The target is a peptidase inhibitor family I36 protein from Streptomyces, with the sequence: MRRLISRIVVGSLMAGGITALGAAPASAACQQFILYYHSNQQGACWHTNTSRPDLANTGPFSCDGDDCRGAGEPVKNNAASGWNWYDYVTAVVYYNSNYKGAYDVFRPLDKKNLVNTYNENASVTLAG

The starting binder is a nanobody: EVQLVESGGGLVQAGGSLRLSCVASGITISGRSLAWYRQPPGNERDWVATIYRSTTYYADSVKGRFTVSRDNAKNTLYLQMNSLEPEDTATYYCWDADRNIWGQGTLVTVSS

A model of the two together, with the target as the first chain:
């Protein structure tokens, strides 16, 4: 994966928060495997490039462009949809921590609402 | 006008402690989701800790060593950093989720 991604801060500039280096990304635009606060890939988003055994410990939802609904809230038990931007990785969202319980499978490039783990999501696996 | 201003960064030996402050103006921090992020030199910004309602959350790499708190009377978010390691070297930013506003950052350098 590319380590140095040149990014433009898309949403409101962190004008008061950006050090004098101009537009540094406040949060990288969501990519890789993405979870969204609302259904249909709406609201704030969160993303990961690795398996996460407990979504309480993975950071909050962040703004993606204009849609900051749910930003700052924990991801655990609080995601409604997902989008797998990987073209070779399968992601699985689980009801319980440590990859247990009901689940929703996101095959490469899948974009859909959570059904079995709607607002009841606690861990994610990524497997190539 | 809403601003977040971090302070308290500096040079510290491994094993040492620092307390970072983030003073807010133009908003009242009570009840808001506030977070600390850090950007190591040459790397992406990483989440460190969040205070959301009355609950605190920590990245695994800092859990047990760092404590986030807020003082509503001083309108200030704190990050107490203990048992510092060289890998904690970064510019630390506070973030207000509701307005999507970041502070300017404060540099922490941990020497071995």
């Amino acid at each position: 994966m590319r380590r140095l991604i040149s990014r433009i801060v898309v949403g409101s500039l962190m004008a008061g928060g950006i050090t004098a280096l101009g537009a540094a990304p406040a949060s990288a635009a969501c990519q890789q495997f993405i979870l969204y606060y609302h259904s249909n890939q709406q609201g704030a988003c969160w993303h990961t490039n690795t398996s996460r055994p407990d979504l309480a410990n993975t950071g909050p939802f962040s703004c993606d462009g204009d849609d900051c609904r749910g930003a700052g809230e924990p991801v655990k038990n609080n995601a409604a949809s997902g989008w797998n931007w990987y073209d070779y990785v399968t992601a699985v969202v689980y009801y319980n921590s440590n990859y247990k319980g009901a689940y929703d499978v996101f095959r490469p490039l899948d974009k859909k609402n959570l059904v079995n783990t709607y607002n009841e999501n606690a861990s994610v696996t990524l497997a190539g | 006008e809403v601003q977040l201003v971090e302070s308290g960064g500096g040079l510290v030996q491994a094993g040492g402690s620092l307390r970072l402050s983030c003073v807010a103006s133009g908003i009242t921090i009570s009840g808001r989701s506030l977070a600390w992020y850090r950007q190591p030199p040459g790397n992406e910004r990483d989440w460190v800790a969040t205070i959301y309602r009355s609950t605190t959350y920590y990245a695994d790499s800092v859990k047990g060593r760092f404590t986030v708190s807020r003082d509503n009377a001083k309108n200030t978010l704190y990050l107490q950093m203990n048992s510092l390691e060289p890998e904690d070297t970064a510019t630390y930013y506070c973030w207000d989720a509701d307005r999507n506003i970041w502070g300017q950052g404060t540099l922490v350098t941990v020497s071995s």

The site consists of target loops, chiefly from Asn57 to Pro74. The binder's framework Trp47 lies along target residues 57–60, its CDR1 and CDR2 meet target Gly72, Glu73 and Pro74, and its CDR3 reaches target Cys63, Ala71 and Gly72. Numbering is sequential along each chain and follows no antibody scheme.

All structures and binding effects described here are predicted, not measured. Each round mutates the parent, the best binder so far.

## Round 1: Y57F and N100D

Y57F with N100D is expected to reduce affinity sharply. In the parent, Tyr57 in CDR2 rests on target Pro74, and Asn100 in CDR3 on target Cys63. The variant, lacking a hydroxyl and carrying a new negative charge, cannot be placed reliably, and the two effects cannot be separated.

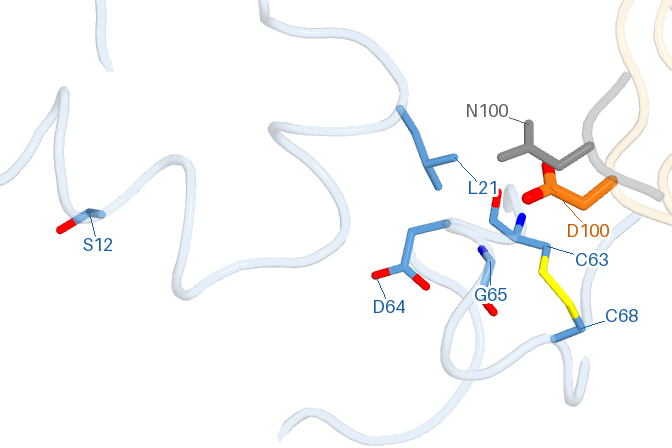
N100D near target Cys63, Asp64 and Cys68, with the old side chain gray, the new one orange and target residues blue. Here and below, any dashes link polar atoms that lie close in one sampled model; the discussion ignores those that don't recur across predictions.

## Round 2: S33G and Y52L

S33G and Y52L bring a large predicted gain and form the new parent. Ser33 in CDR1 gives up a hydrogen bond to the target Gly72 backbone, and Tyr52 in CDR2 one to target Glu73, while Leu52 lies against both target residues. The binder shifts: its Arg53 forms a salt bridge with target Glu73, and its Asp60 gains a backbone hydrogen bond to target Asn57, though it nears the like-charged target Asp54. Smaller side chains may allow a fit that outweighs the lost bonds and some lost CDR3 packing.

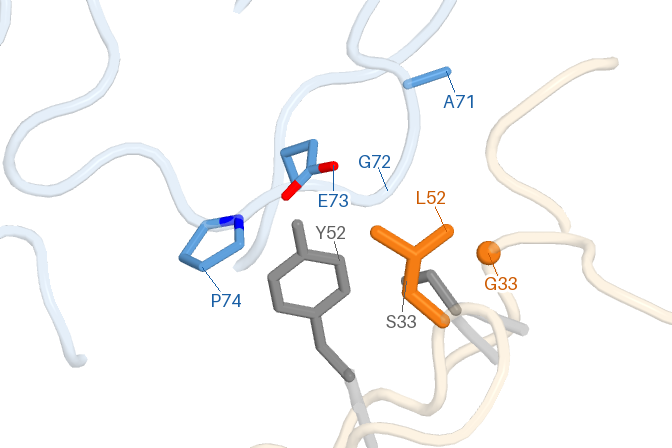
Y52L and S33G beside target Ala71, Gly72, Glu73 and Pro74.

## Round 3: L52I and A97I

With L52I and A97I, computed binding goes down steeply. The parent's Leu52 covers target Gly72 and Glu73, while its CDR3 Ala97 touches target Ala71 and hydrogen-bonds, backbone to backbone, with target Cys63. No dependable pose emerges, perhaps because isoleucine branches too near the main chain for such close approaches.

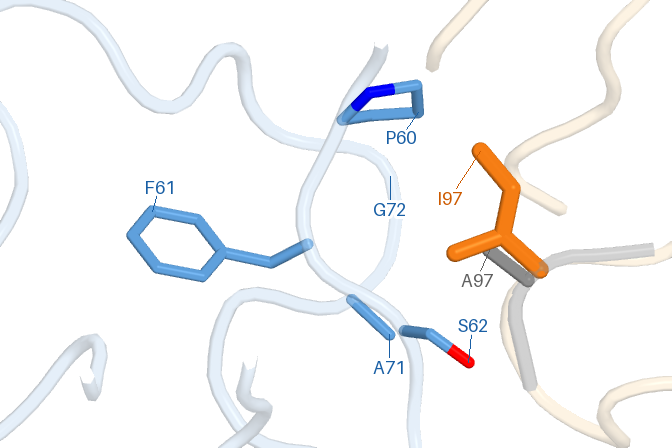
A97I laid onto the parent's pose, among target Pro60, Ser62 and Ala71.

## Round 4: Y57S and D98E

Y57S and D98E give a large predicted loss. Ser57 loses the ring's contact with target Pro74, the binder moves, and its Asp60 no longer packs against target Asn57. Glu98 in CDR3 reaches target Cys63 better than aspartate does, apparently without compensating.

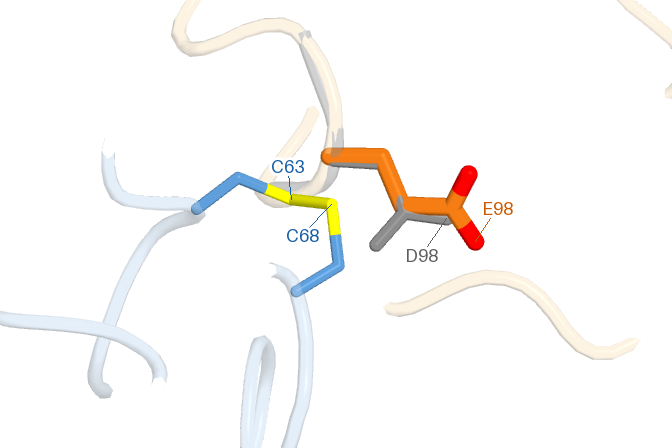
D98E near target Cys63 and Cys68, with the parent laid onto the new pose.

## Round 5: A59Q and N100V

A59Q and N100V leave predicted affinity about the same, and the parent stays. Where Ala59 in CDR2 only grazes target Asn57, glutamine packs against it and hydrogen-bonds to its backbone. Val100, like asparagine, hardly reaches target Ser62. An added hydrogen bond thus need not improve a design.

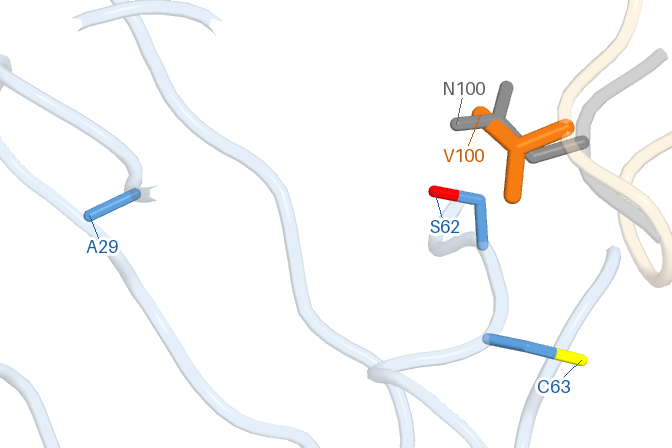
N100V beside target Ala29, Ser62 and Cys63.

## Round 6: G33F and D98T

G33F with D98T is expected to reduce affinity greatly. The parent's Gly33 just brushes target Gly72, and its Asp98 skims target Cys63, Cys68 and Ala71. The variant has no credible placement, possibly because a phenyl ring finds no room where glycine sits.

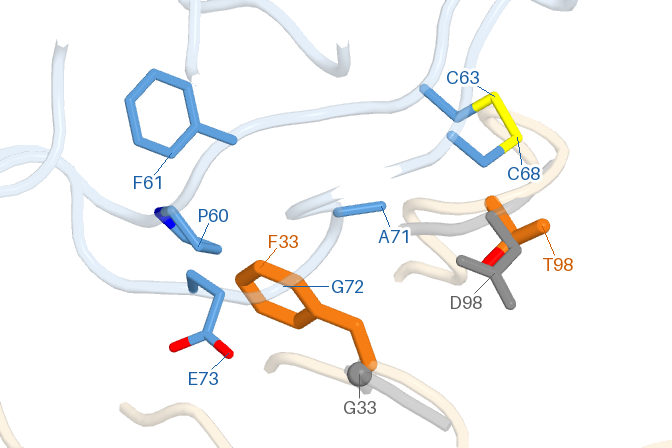
D98T and G33F overlaid on the parent's pose, near target Cys63, Ala71 and Gly72.

## Round 7: A59L and D98S

Computed binding goes down with A59L and D98S. Leu59 meets target Asn57 more fully than alanine, and Ser98 remains marginal. The binder shifts, bringing its Asn100 onto target Cys63 but breaking the Ala97 backbone bond to that residue and lifting Leu52 off target Gly72. These indirect losses may outweigh the new packing.

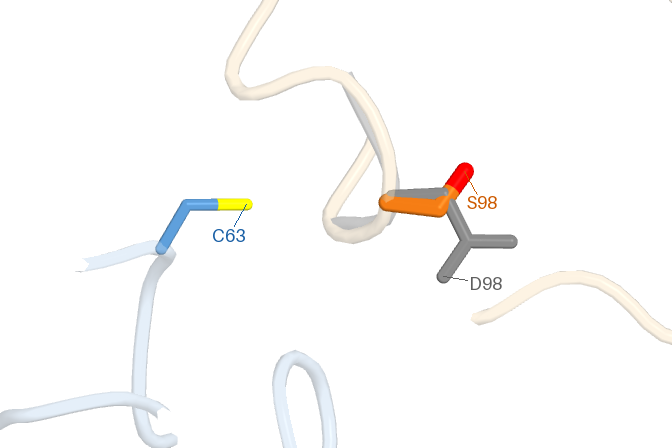
D98S beside target Cys63, with the parent laid onto the new pose.

## Round 8: L52H and N100V

L52H and N100V are expected to enhance affinity, and both pass into the new parent. His52 keeps leucine's contact with target Gly72, and its polar ring adds a hydrogen bond to the target Ala71 backbone. Binder Val100 and Ala97 settle against target Ser62, while the Arg53 salt bridge is lost. The neutral result involving N100V in round 5 points toward histidine, although neither mutation is tested alone.

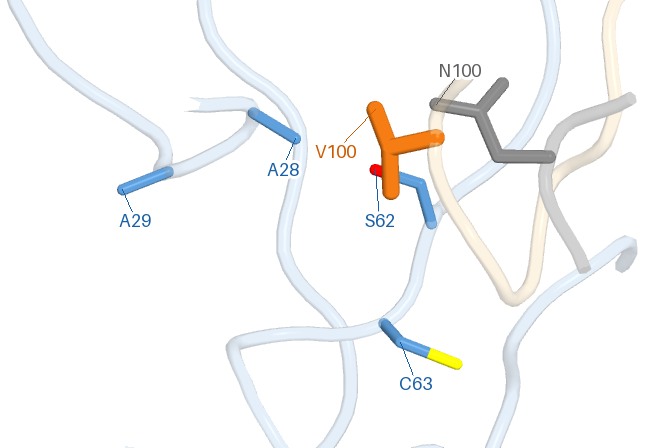
N100V among target Ala28, Ala29, Ser62 and Cys63.

## Round 9: Y57L and D98N

Y57L and D98N produce a large predicted loss. The parent's Tyr57 and Asp98 lie against target Pro74 and Cys63, respectively, whereas the variant's position is uncertain. Leucine is hydrophobic but lacks the flat aromatic face that often suits proline, which may contribute.

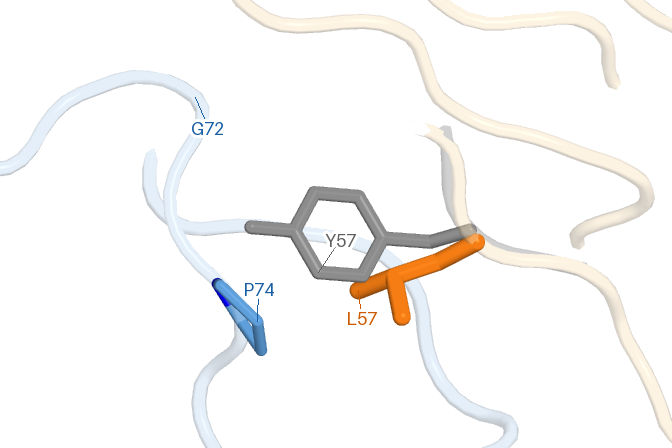
Y57L laid onto the parent's pose, near target Gly72 and Pro74.

## Round 10: Y57F and V100M

After Y57F and V100M, computed binding falls sharply. No reliable complex shows what replaces the contacts of Tyr57 with target Pro74 and Val100 with target Ser62. Phenylalanine keeps the ring, so the missing hydroxyl, the longer methionine or both may be responsible.

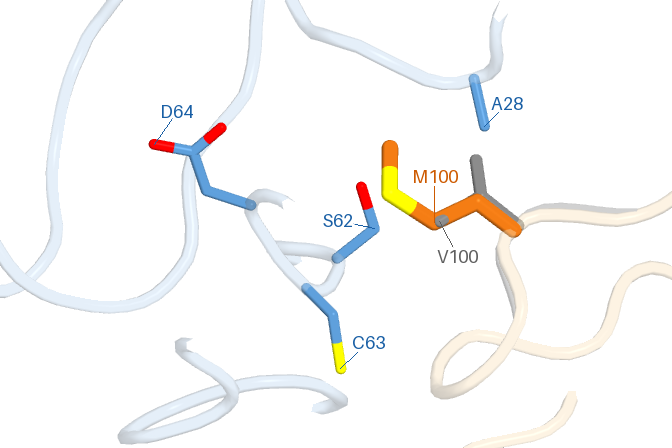
V100M overlaid on the parent's pose, beside target Ala28, Ser62 and Cys63.

## Round 11: D98Y and R99K

D98Y and R99K make little difference to predicted affinity and are not kept. Tyr98 extends aspartate's contact with target Cys63 to target Cys68 and Ala71, and binder Thr50 now meets target Pro60. Neither arginine nor lysine at CDR3 position 99 engages the target steadily. Position 98 seems to accept bulk without profiting from it.

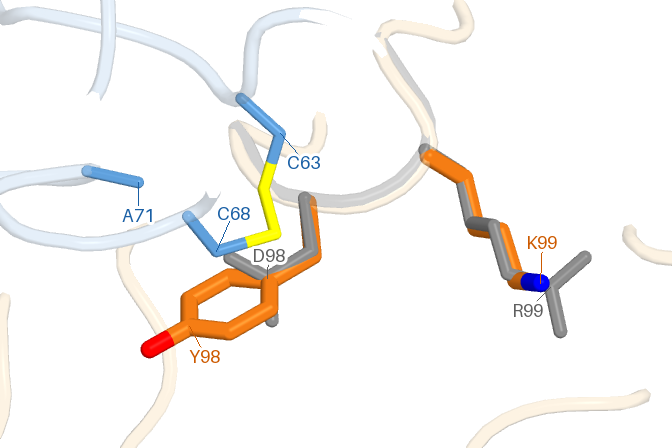
D98Y and R99K with target Cys63, Cys68 and Ala71, the parent laid onto the new pose.

## Round 12: G33D and Y57E

G33D and Y57E are expected to reduce affinity severely. Acids replace the glycine beside target Gly72 and the ring on target Pro74, leaving no trustworthy pose. Burying carboxylates is costly, and the nearby target Glu73 may also repel them.

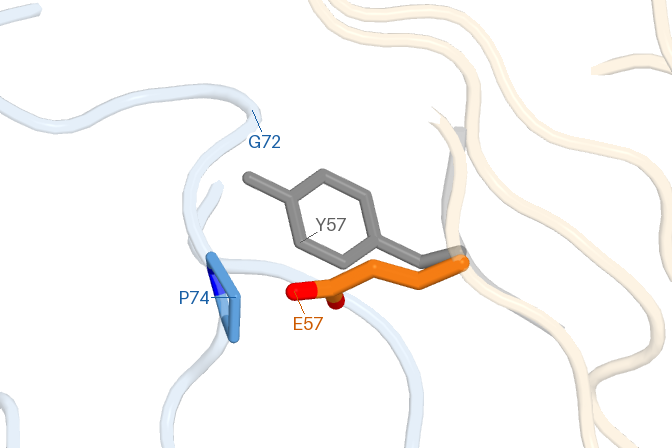
Y57E laid onto the parent's pose, beside target Gly72 and Pro74.

## Round 13: G33Y and A97F

For G33Y with A97F, the predicted loss is large. The parent's Gly33 sits by target Gly72, and its Ala97 fits against target Ser62 and Ala71 while bonding to the target Cys63 backbone. Aromatic rings probably crowd these spaces, though the variant is too poorly placed to confirm it.

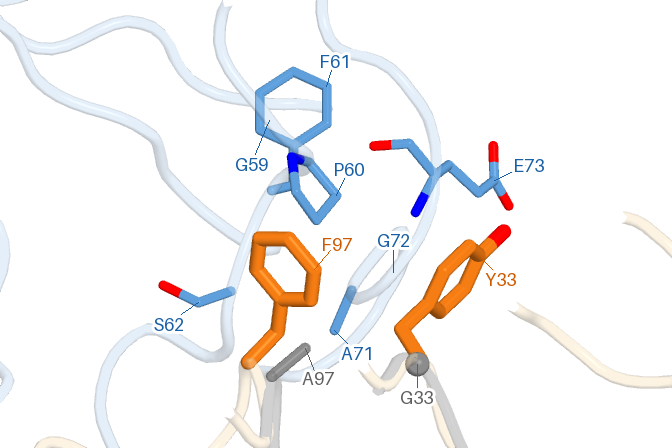
A97F and G33Y overlaid on the parent's pose, among target Pro60, Ser62, Ala71 and Gly72.

## Round 14: H52T and A97F

H52T and A97F send computed binding far down, with no well-defined complex. Threonine may be too short to reproduce the hydrogen bond from His52 to target Ala71. Phe97 again puts a ring where only a methyl group lies against target Ser62 and Ala71.

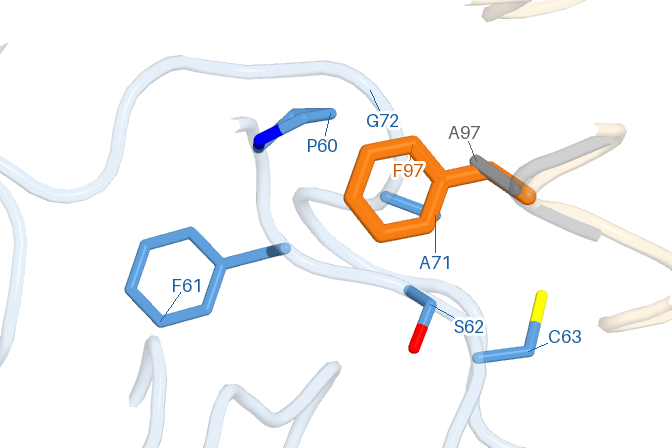
A97F laid onto the parent's pose, near target Ser62, Cys63 and Ala71.

## Round 15: A59Q and D98W

With A59Q and D98W, expected affinity is essentially unchanged, so the parent is retained. Gln59 firms up alanine's faint contact with target Asn57, Trp98 covers target Cys68 as well as Cys63, and His52 gains contact with target Glu73. As in rounds 5 and 11, more contact here brings no evident benefit.

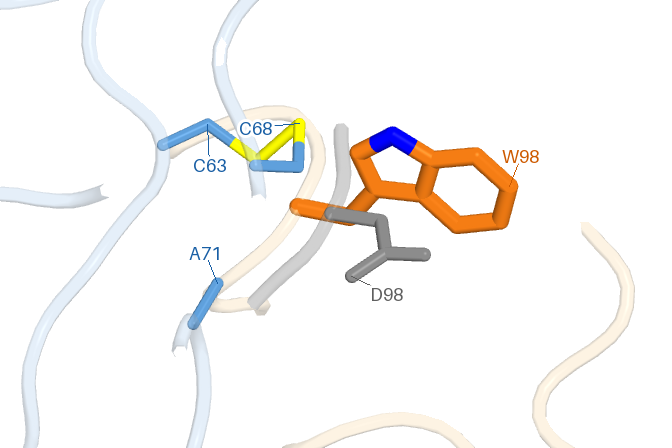
D98W beside target Cys63, Cys68 and Ala71.

## Round 16: T50R and V100I

T50R and V100I lead to a large predicted loss. In the parent, Thr50 in CDR2 lightly touches target Pro60 and Gly72, and Val100 rests on target Ser62. The variant has no convincing pose. A long, charged arginine may not fit between the partners, though isoleucine could share the cost.

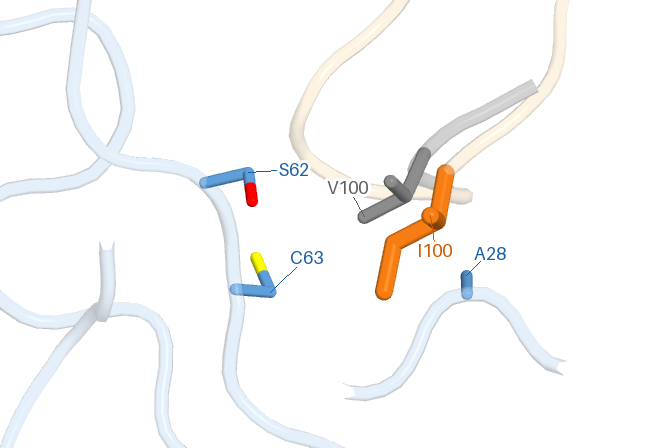
V100I overlaid on the parent's pose, near target Ala28, Ser62 and Cys63.

## Round 17: G33L and V100D

G33L with V100D is expected to reduce affinity markedly. Leucine adds bulk beside target Gly72, and aspartate puts a charge in place of valine's nonpolar contact with target Ser62. Either could explain why the binder cannot be positioned with confidence.

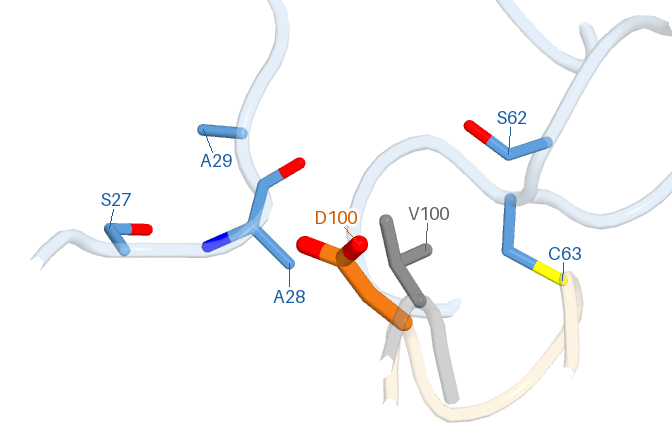
V100D laid onto the parent's pose, among target Ala28, Ser62 and Cys63.

## Round 18: Y57F and D98N

Under Y57F and D98N, computed binding drops steeply. Both are conservative changes to residues that touch the target, at Pro74 and Cys63 respectively, yet no reliable pose remains. The parent shows no hydrogen bond from Tyr57 to the target, so the contacts do not explain the repeated losses accompanying phenylalanine.

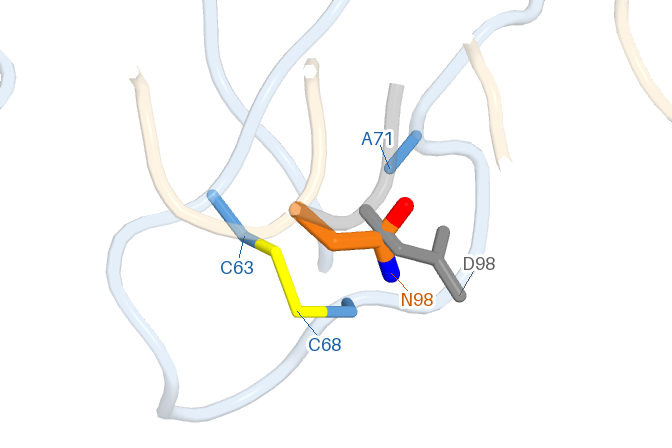
D98N near target Cys63, Cys68 and Ala71.

## Round 19: R99H and V100I

R99H and V100I give a predicted loss. His99, like arginine, makes no lasting target contact. In a shifted pose, Ile100 keeps valine's contact with target Ser62 and adds target Ala28, while binder Thr50 meets target Pro60. These gains do not account for the decline.

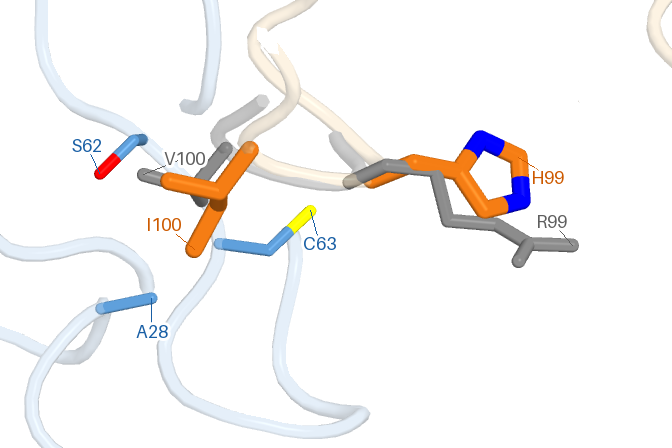
V100I and R99H with target Ala28, Ser62 and Cys63.

## The resulting design

The best design is that of round 8, which carries S33G, Y52H and N100V relative to the start and shows a large predicted gain over it: EVQLVESGGGLVQAGGSLRLSCVASGITISGRGLAWYRQPPGNERDWVATIHRSTTYYADSVKGRFTVSRDNAKNTLYLQMNSLEPEDTATYYCWDADRVIWGQGTLVTVSS

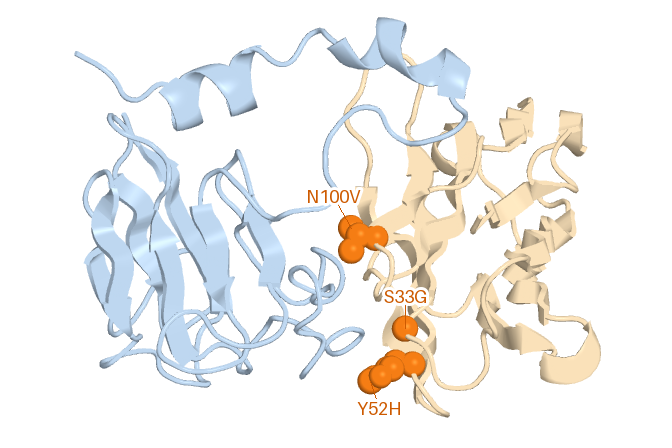
The final complex, with the target pale blue, the binder pale orange and side chains that differ from the start as orange spheres.

The predictions favor a binder that lies close against the target's loops and bonds to their backbone. Binder Trp47 covers target Asn57 to Gly59, and Trp95 covers target Pro60 and Ser62, while Asp60 hydrogen-bonds to target Asn57, although none of these three is varied. Among the binder positions explored, the favored set is glycine at 33, a hydrogen-bonding histidine at 52 facing target Ala71, tyrosine at 57 over target Pro74, a small alanine at 97 by the target Cys63 backbone, and a compact valine at 100 on target Ser62.

Because mutations come in pairs, advice on single positions remains an inference. The predictions disfavor bulk or negative charge at binder position 33, larger residues at 97, and every tested replacement of Tyr57, even phenylalanine. Arginine at 50 and aspartate, methionine or isoleucine at 100 appear only in predicted losses. Glutamine at 59 and large aromatics at 98 are tolerated, but their extra contacts leave computed binding about where it is.